Mutating a nanobody against a stress-response A/B barrel protein

The target is a stress-response A/B barrel domain-containing protein from Desulfovibrionaceae.

Target sequence: MLKHIVWWTLKDEAEGATGAENGRKMLEMLRGLEGRIPSLRSIDVSMEFLGSTTEPCQIILLSTHDDAEGLKAYAEHPEHMKCVEFIKKIVASRKAIDFIV

Starting nanobody, numbered sequentially along the chain: QVQLQESGGGLVQAGGSLRLSCAAAGRPVSDYFMGWFRQAPGKEREFVGTMGPFLGTTYYADSVKGRFIISRDNAKNTVYLQMNSLKPEDTAVYYCAADGPAPLSTELADYWGQGTQVTVSS

Computed backbone of the complex, before any changes:
């Protein structure tokens, strides 16, 4: 099983909206992928962080896939590609970790 | 690091066709989500379409869906935009862009070409 973790910081303003407003839209879009992408086994998205968090982060995603082929199929799924085109306009930074369990 | 150069722009009559080319150097186009964008005078740059590196899956803006086709020639390290049934509102500078390399990309930086002008006359 492959786990995909991504976390972002957001631009203060973009697309006629604040970072907080854009983050909520992004959260809804990413959560909406559940059940729409066969290779996406599970997805968790949050904007709520504990004070123990050490990394700059305003939104985080955890997804699971069967393997690297599943991750690639997720990355190229049209519903995901649509999300990415919005995300690229509103994010300031992105970090990702992919690991096998 | 990939370097991109667009070509194939020009003047075309409404209803006509044109094929743009995006030649890449430095890294294979198959390492990236390869995209096309356009910018009309006084407007923001607009997404046209993208092609994924792994499966060649394409995704298009609604305004060009069914008329524009992205293709890739890995041997020539080139991506194409076939534009059919052109309209005056398709007039813009067209840009090629690379995002990645996917899926292991940690960068948000897009690599961009310099653009090629497409003018559609009525």
């Amino acid at each position: 099983m492959l786990k995909h973790i991504v976390w972002w910081t957001l631009k203060d303003e973009a697309e006629g909206a604040t970072g907080a407003e854009n983050g909520r839209k992004m959260l809804e879009m990413l959560r909406g992928l559940e059940g729409r992408i066969p290779s996406l086994r599970s997805i968790d998205v949050s904007m709520e962080f504990l004070g123990s968090t050490t990394e700059p982060c305003q939104i985080i995603l955890l997804s699971t896939h069967d393997d690297a082929e599943g991750l690639k199929a997720y990355a190229e799924h049209p519903e995901h590609m649509k999300c990415v085109e919005f995300i690229k306009k509103i994010v300031a930074s992105r970090k990702a970790i992919d690991f096998i369990v | 690091q990939v370097q991109l150069q667009e070509s194939g722009g020009g003047l075309v009559q409404a209803g006509g066709s044109l094929r743009l080319s995006c030649a890449a150097a430095g890294r294979p186009v198959s390492d990236y989500f390869m995209g096309w964008f356009r910018q009309a005078p006084g407007k923001e740059r607009e997404f046209v379409g993208t092609m994924g590196p792994f499966l060649g899956t394409t995704y298009y803006a609604d305004s060009v869906k069914g008329r524009f086709i992205i293709s890739r020639d890995n041997a020539k390290n080139t991506v194409y935009l076939q534009m059919n049934s052109l309209k005056p509102e398709d007039t813009a500078v067209y840009y090629c862009a690379a995002d990645g390399p996917a899926p292991l990309s940690t960068e948000l930086a897009d690599y961009w070409g310099q653009g090629t002008q497409v003018t559609v006359s009525s």

Every structure and binding effect here is a model's computed guess, presumably reasonable but never measured.

1. Does Phe54Arg/Leu108Ile make the nanobody a weaker binder? Prediction: Yes, much weaker. In the starting design, Phe54 in the CDR2 loop rests against target Lys72 and Glu76, while Leu108 in CDR3 meets target Val91, Ala92 and Ser93. The mutant cannot be placed reliably on the target. Arginine may sit poorly beside the positive Lys72, though isoleucine's different branching could also matter.

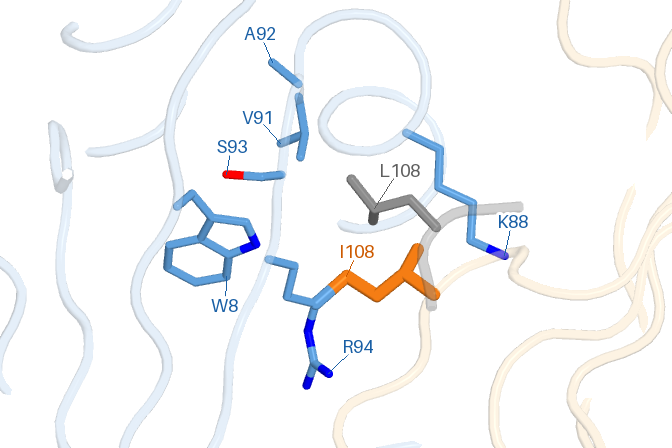
Leu108Ile near target Val91, Ala92 and Ser93, with the old side chain gray, the new one orange and target residues blue. In every panel, a dashed line is a polar contact in that particular model; only those that persist from model to model count as bonds in the text.

2. Is Pro53Ser/Ser105Gly a gain, a loss or neutral for binding? Prediction: A large loss. Pro53 in CDR2 grazes target Glu76, and the backbone of Ser105 in CDR3 hydrogen-bonds to target Arg94. Both mutations add backbone freedom, so looser loops may explain why the mutant finds no convincing fit.

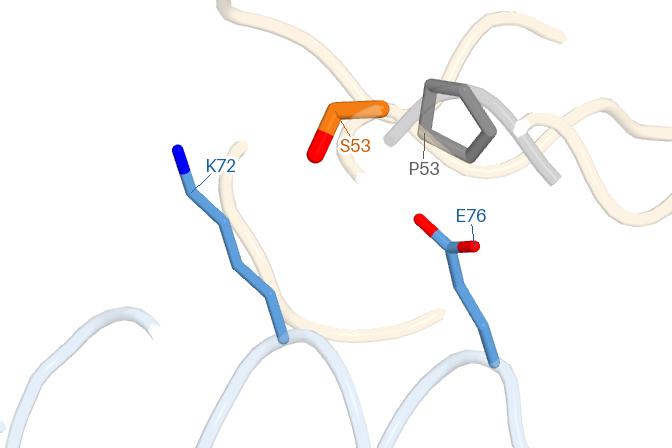
Pro53Ser beside target Lys72 and Glu76.

3. Would Phe33Leu/Ser105Val be preferred over the running best for engaging the target? Prediction: No, the starting design binds far better. Phe33 in CDR1 lies against Ala75, Glu76 and Met81 on the target's helices. Leucine may cover that patch poorly, and valine could disturb the binder's backbone bond to target Arg94. The mutant's position is too uncertain to tell.

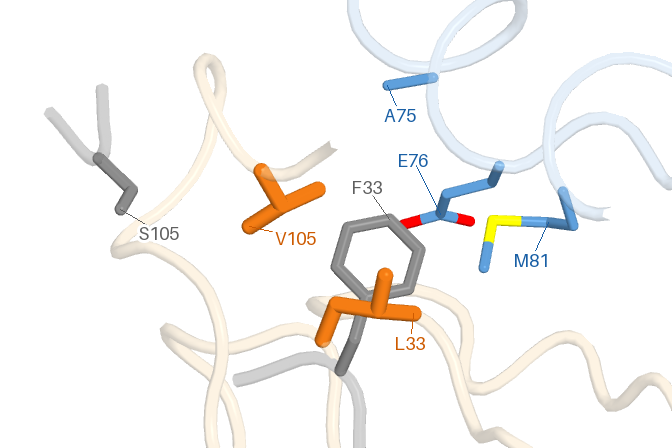
Phe33Leu/Ser105Val, shown with target Ala75, Glu76 and Met81.

4. What's the likely effect of Phe54Trp/Pro103Ser? Prediction: Likely a gain in binding, making this mutant the running best. Binder Trp54 keeps phenylalanine's contacts with target Lys72 and Glu76, including the backbone hydrogen bond to Glu76. In CDR3, Ser103 gives up proline's faint touch on target Leu71. The broader ring may cover the lysine and glutamate carbon chains better, but a change in CDR3 flexibility could also contribute.

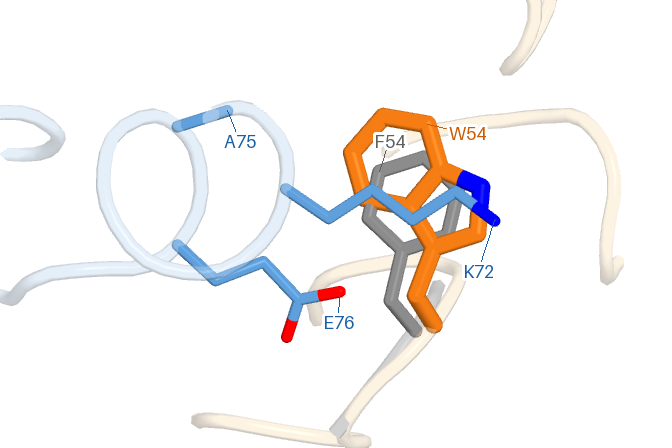
Phe54Trp with target Lys72, Ala75 and Glu76.

5. Does Gly52His/Gly56Tyr weaken binding? Prediction: Yes, severely. Within CDR2, Gly52 skims target Glu76 and Met81, and the Gly56 backbone hydrogen-bonds to Glu76. No dependable arrangement emerges for the mutant. Glycine fits tight spaces and unusual turns, so these rings plausibly crowd or reshape the loop.

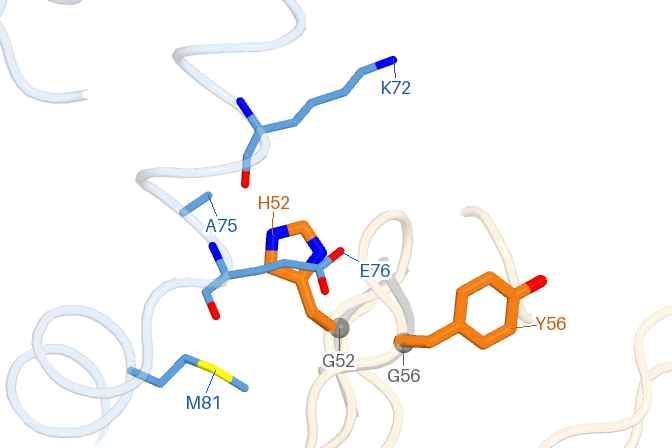
Gly52His/Gly56Tyr overlaid on the earlier design's pose, near target Lys72, Ala75, Glu76 and Met81.

6. Should Tyr59Val/Leu108Val be labelled gain, loss or neutral? Prediction: A large loss in binding. Tyr59 in CDR2 leans on target Met81 and Lys82, while binder Leu108 now sits against target Ser93. Valine shortens both side chains and may leave them unable to reach these partners, consistent with the mutant's uncertain placement.

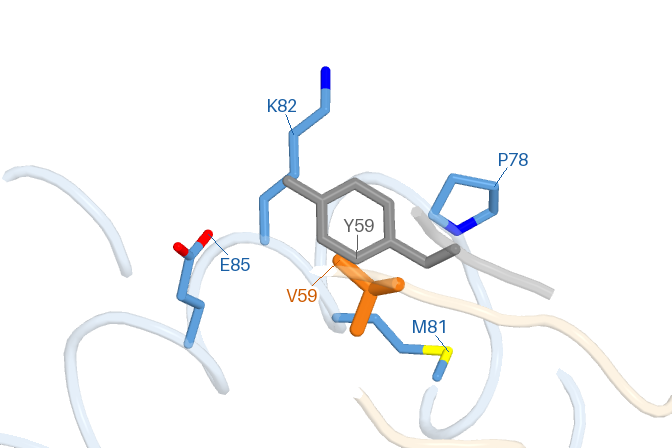
Tyr59Val among target Pro78, Met81, Lys82 and Glu85.

7. Would Thr50Ile/Tyr59Phe engage the target better than the running best? Prediction: No, the running best binds far better. In CDR2, Ile50 settles against target Met81, whereas threonine only brushes Met81 and Glu85. Binder Phe59 keeps target Lys82 but loses Met81. Each mutation removes a hydroxyl, which may matter beside charged residues, but these modest contact shifts do not explain so large a drop.

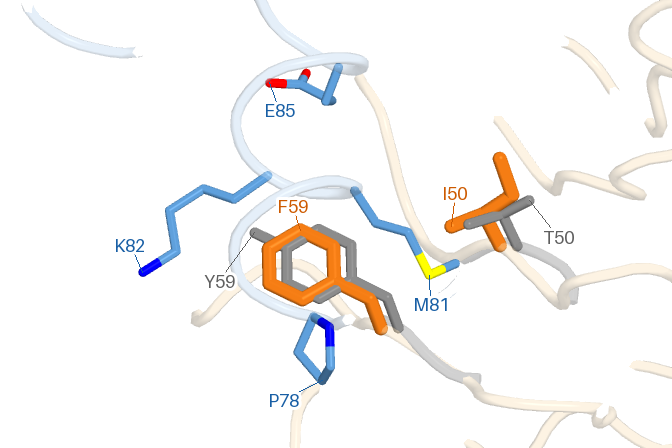
Thr50Ile/Tyr59Phe facing target Pro78, Met81, Lys82 and Glu85.

8. What is Trp54Phe/Ala102Val likely to do? Prediction: Likely a large loss in binding. The binder's ring against target Lys72 and Glu76 shrinks, while Ala102 in CDR3, which has no lasting target contact, grows. The mutant lacks a reliable fit. Since the starting design docks with Phe54, ring size may be only part of the story.

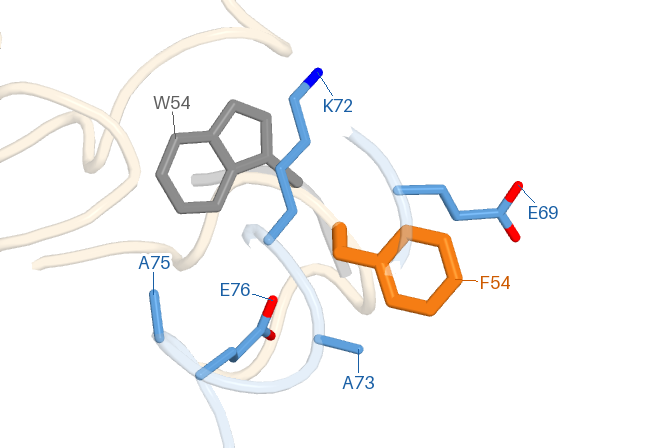
Trp54Phe near target Glu69, Lys72, Ala73 and Glu76.

9. Is the Phe33Ala/Pro53Asn mutant a weaker binder? Prediction: Yes, by a wide margin. Alanine removes the binder's ring from target Ala75, Glu76 and Met81, and asparagine replaces a proline that now presses against Glu76. A hollow at the interface and a slacker CDR2 could each account for the poorly defined complex.

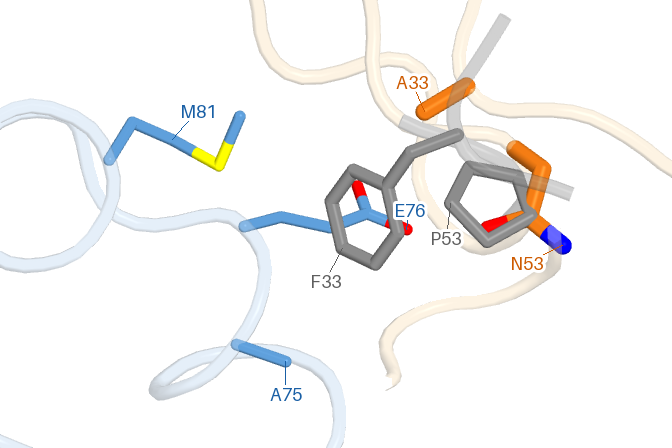
Phe33Ala/Pro53Asn with target Ala75, Glu76 and Met81.

10. Gain, loss or neutral: where does Gly52Ser/Leu55Gly fall? Prediction: A large loss in binding. Leu55 in CDR2 covers target Ala73 and Glu76, and its backbone hydrogen-bonds to Glu76. Glycine leaves no side chain for that packing, while serine at binder position 52 adds bulk near target Glu76 and Met81. Either could explain why no clear binding mode appears.

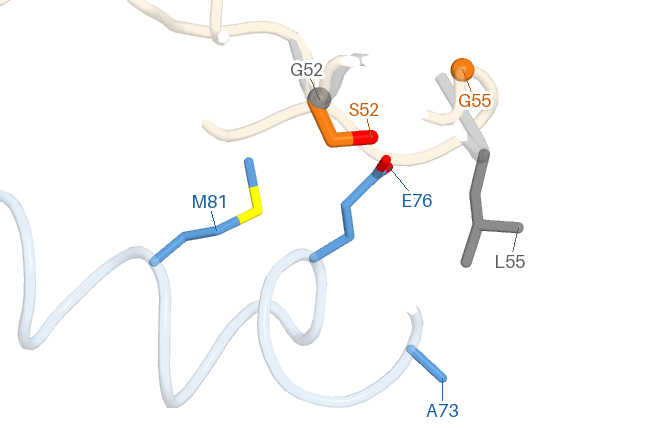
Gly52Ser/Leu55Gly superimposed on the earlier design's pose, beside target Ala73, Glu76 and Met81.

11. Would Pro53Ser/Leu55Gly be preferred over the running best? Prediction: No, the running best binds much better. Binder Pro53 and Leu55 both contact target Glu76, with the leucine also reaching Ala73. The mutant has no trustworthy placement, perhaps because it gives up both nonpolar surface and stiffness in the loop holding this glutamate.

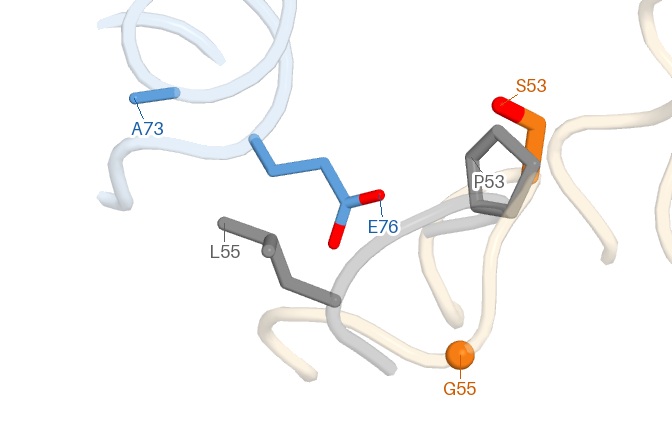
Pro53Ser/Leu55Gly laid over the earlier design's pose, with target Ala73 and Glu76.

12. What's the likely effect of Gly52Arg/Thr57Asn? Prediction: Likely a steep loss in binding. Thr57 in CDR2 hydrogen-bonds to target Glu76 through both backbone and side chain, and also meets target Pro78. The mutant's orientation is unresolved. Asparagine may miss the hydroxyl's geometry, and arginine, although opposite in charge to Glu76, may not fit in glycine's place.

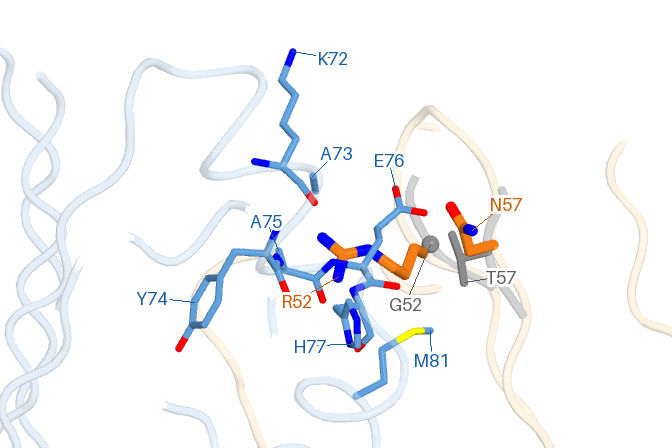
Gly52Arg/Thr57Asn overlaid on the earlier design's pose, near target Lys72, Glu76, His77 and Met81.

13. Does Phe33Leu/Gly56Phe make binding weaker? Prediction: Yes, far weaker. The binder again loses its ring against target Ala75, Glu76 and Met81, and gains one on a residue whose backbone bonds to Glu76. No credible complex results. Both positions feature in earlier losses, suggesting sensitivity without showing which dominates here.

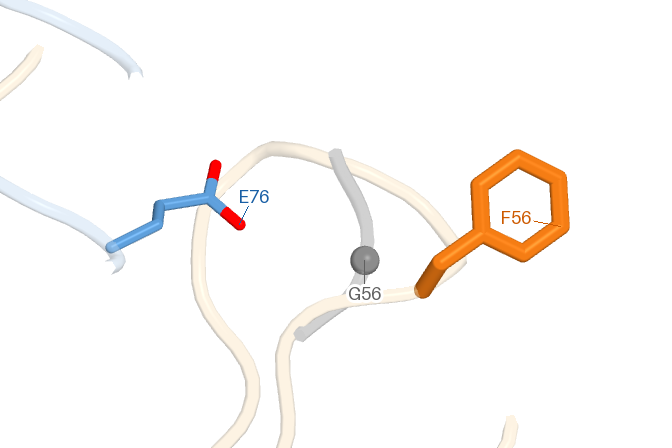
Gly56Phe placed on the earlier design's pose, beside target Glu76.

14. Does Trp54Phe/Pro101Asp count as gain, loss or neutral? Prediction: A large loss in binding. Binder Trp54 lies along target Lys72 and Glu76, whereas Pro101 in CDR3 has no consistent partner. The mutant cannot be positioned with confidence. This second loss with Phe54 hints that tryptophan matters, though removing proline and adding a charge could also unsettle CDR3.

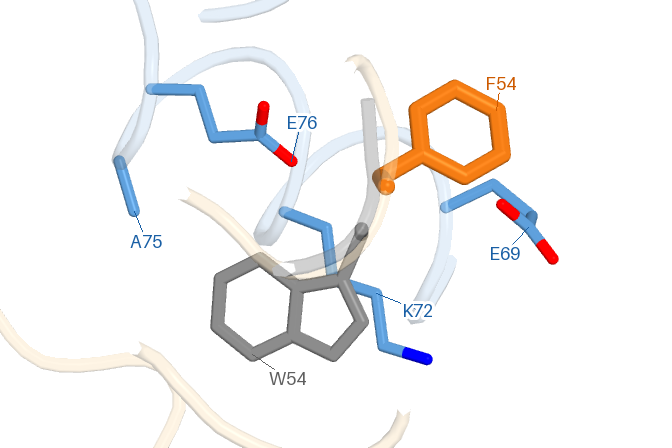
Trp54Phe with target Glu69, Lys72, Ala75 and Glu76.

15. Would Leu55Tyr/Leu104Ile be preferred over the running best? Prediction: Yes, it binds better, and both mutations carry forward. Binder Tyr55 retains leucine's contacts with target Ala73 and Glu76, adds packing against Lys72, and hydrogen-bonds to the side chain and backbone of target Glu69. In CDR3, Ile104 loses leucine's contact with target Leu71. Tyrosine's longer reach and polar tip look the likelier source of the gain, although neither mutation is tested alone.

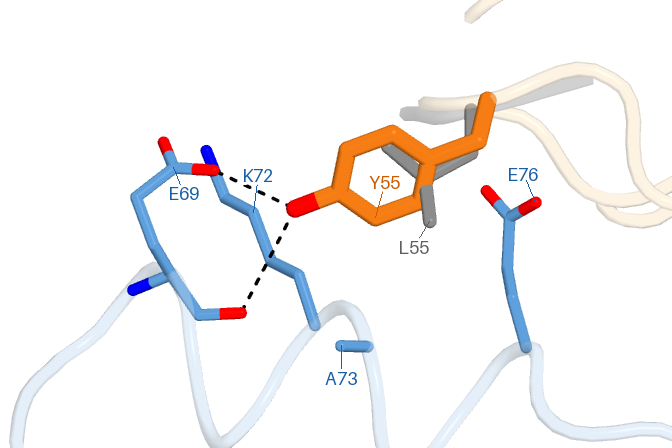
Leu55Tyr alongside target Glu69, Lys72, Ala73 and Glu76.

16. What is Thr57Ser/Ala109Thr likely to do? Prediction: Likely a gain in binding, and it becomes the running best. Binder Ser57 keeps the backbone and side-chain hydrogen bonds to target Glu76 but sheds threonine's packing against target Pro78 and Met81. Position 109 in CDR3 makes no stable target contact before or after. Dropping a methyl might let the hydroxyl settle more comfortably, but the contacts do not establish why this pair helps.

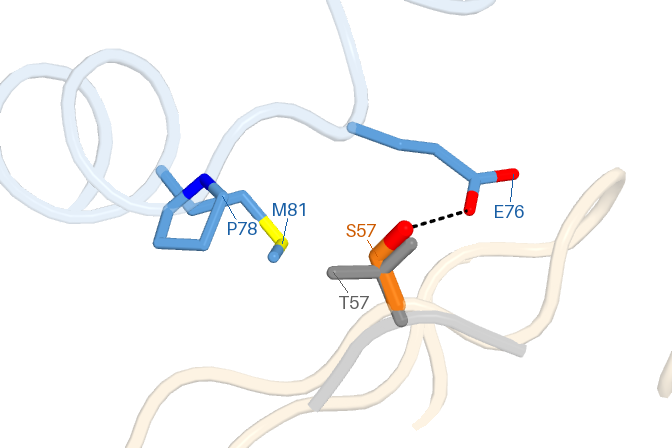
Thr57Ser near target Glu76, Pro78 and Met81.

17. Does Trp54Phe/Tyr55Lys give a weaker binder? Prediction: Yes, a much weaker one. Binder Trp54 and Tyr55 both lie against target Lys72 and Glu76, with the tyrosine also bonding to Glu69. The mutant settles into no clear position. Lysine could in principle pair with a glutamate, but lost aromatic surface and repulsion from Lys72 may outweigh that.

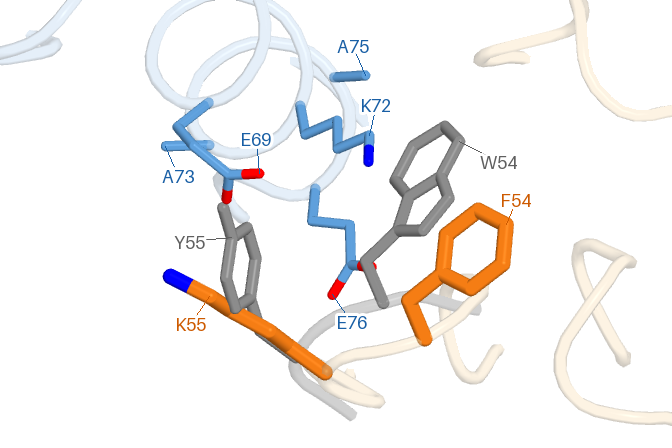
Trp54Phe/Tyr55Lys superimposed on the earlier design's pose, with target Glu69, Lys72, Ala73 and Glu76.

18. Is Gly52Arg/Leu108Tyr a gain, a loss or neutral? Prediction: A large loss in binding. Binder Gly52 now just grazes target Glu76, and Leu108 only skirts target Val91 through Arg94. Enlarging both leaves the complex ill defined. Light contact need not mean spare room, and crowding at position 52 would fit the losses with histidine and serine too.

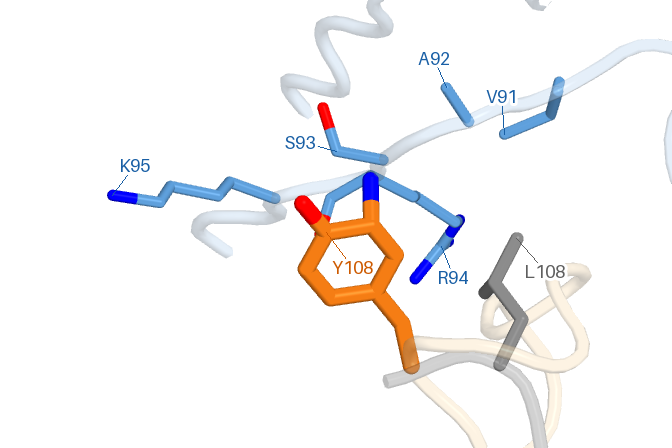
Leu108Tyr beside target Val91 through Lys95.

19. Would Thr58Val/Tyr59Thr engage the target better than the running best? Prediction: No, the running best binds far better. In CDR2, Val58 loses threonine's slight contact with target Pro78 and Met81. Binder Tyr59 spans target Met81, Lys82 and Glu85, whereas Thr59 only brushes Pro78, Met81 and Lys82. A short side chain probably cannot replace the ring across this helix.

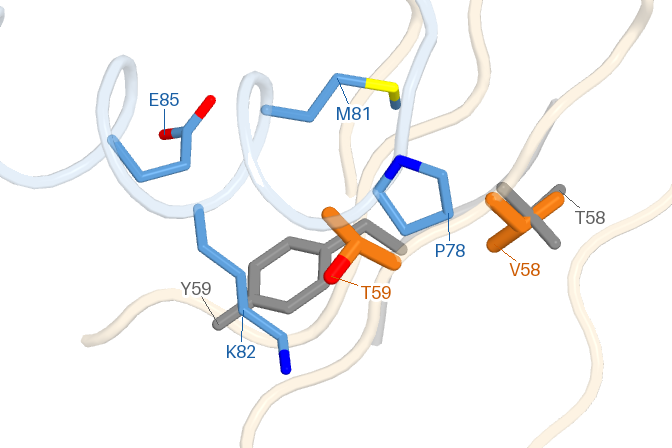
Thr58Val/Tyr59Thr facing target Pro78, Met81, Lys82 and Glu85.

The best design overall is mutant 16, which carries Phe54Trp/Leu55Tyr/Thr57Ser/Pro103Ser/Leu104Ile/Ala109Thr. Its interface is modelled with confidence, and it is predicted to bind far better than the start.

Final sequence: QVQLQESGGGLVQAGGSLRLSCAAAGRPVSDYFMGWFRQAPGKEREFVGTMGPWYGSTYYADSVKGRFIISRDNAKNTVYLQMNSLKPEDTAVYYCAADGPASISTELTDYWGQGTQVTVSS

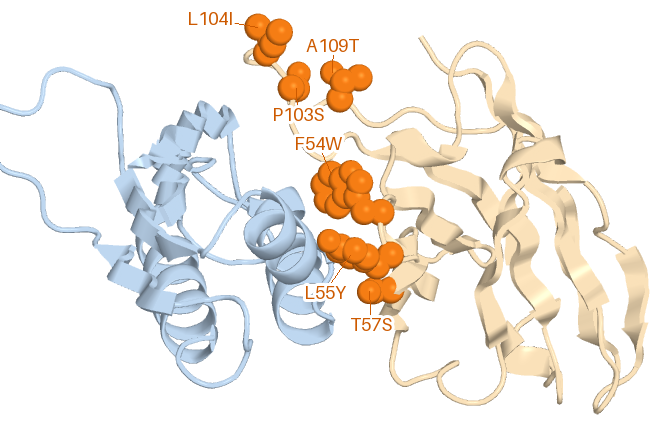
The whole final complex, with the target pale blue, the binder pale orange and side chains that differ from the start as orange spheres.

The predictions favor a binder organized around target Glu76. The backbone of binder residues 54 through 57 hydrogen-bonds to this glutamate, joined by a small hydroxyl side chain at 57. Large aromatics are favored alongside: tryptophan at 54 against target Lys72, and tyrosine at 55 reaching target Glu69. Binder Phe33 and Tyr59 extend the aromatic cover around target Met81. Framework Phe47 meets target Glu85, and CDR3 Asp99 forms a salt bridge with target Lys88, though neither binder residue is tested by mutation.

Because mutations come in pairs, each positional preference is an inference. With that caution, the predictions favor keeping the binder's Gly52, Pro53 and Gly56, which probably shape CDR2, and leaving Leu108 alone, while positions 103, 104 and 109 tolerate change. They argue against adding bulk at those glycines, loosening CDR2, or trimming the rings and side chains at binder positions 33, 54, 55 and 59.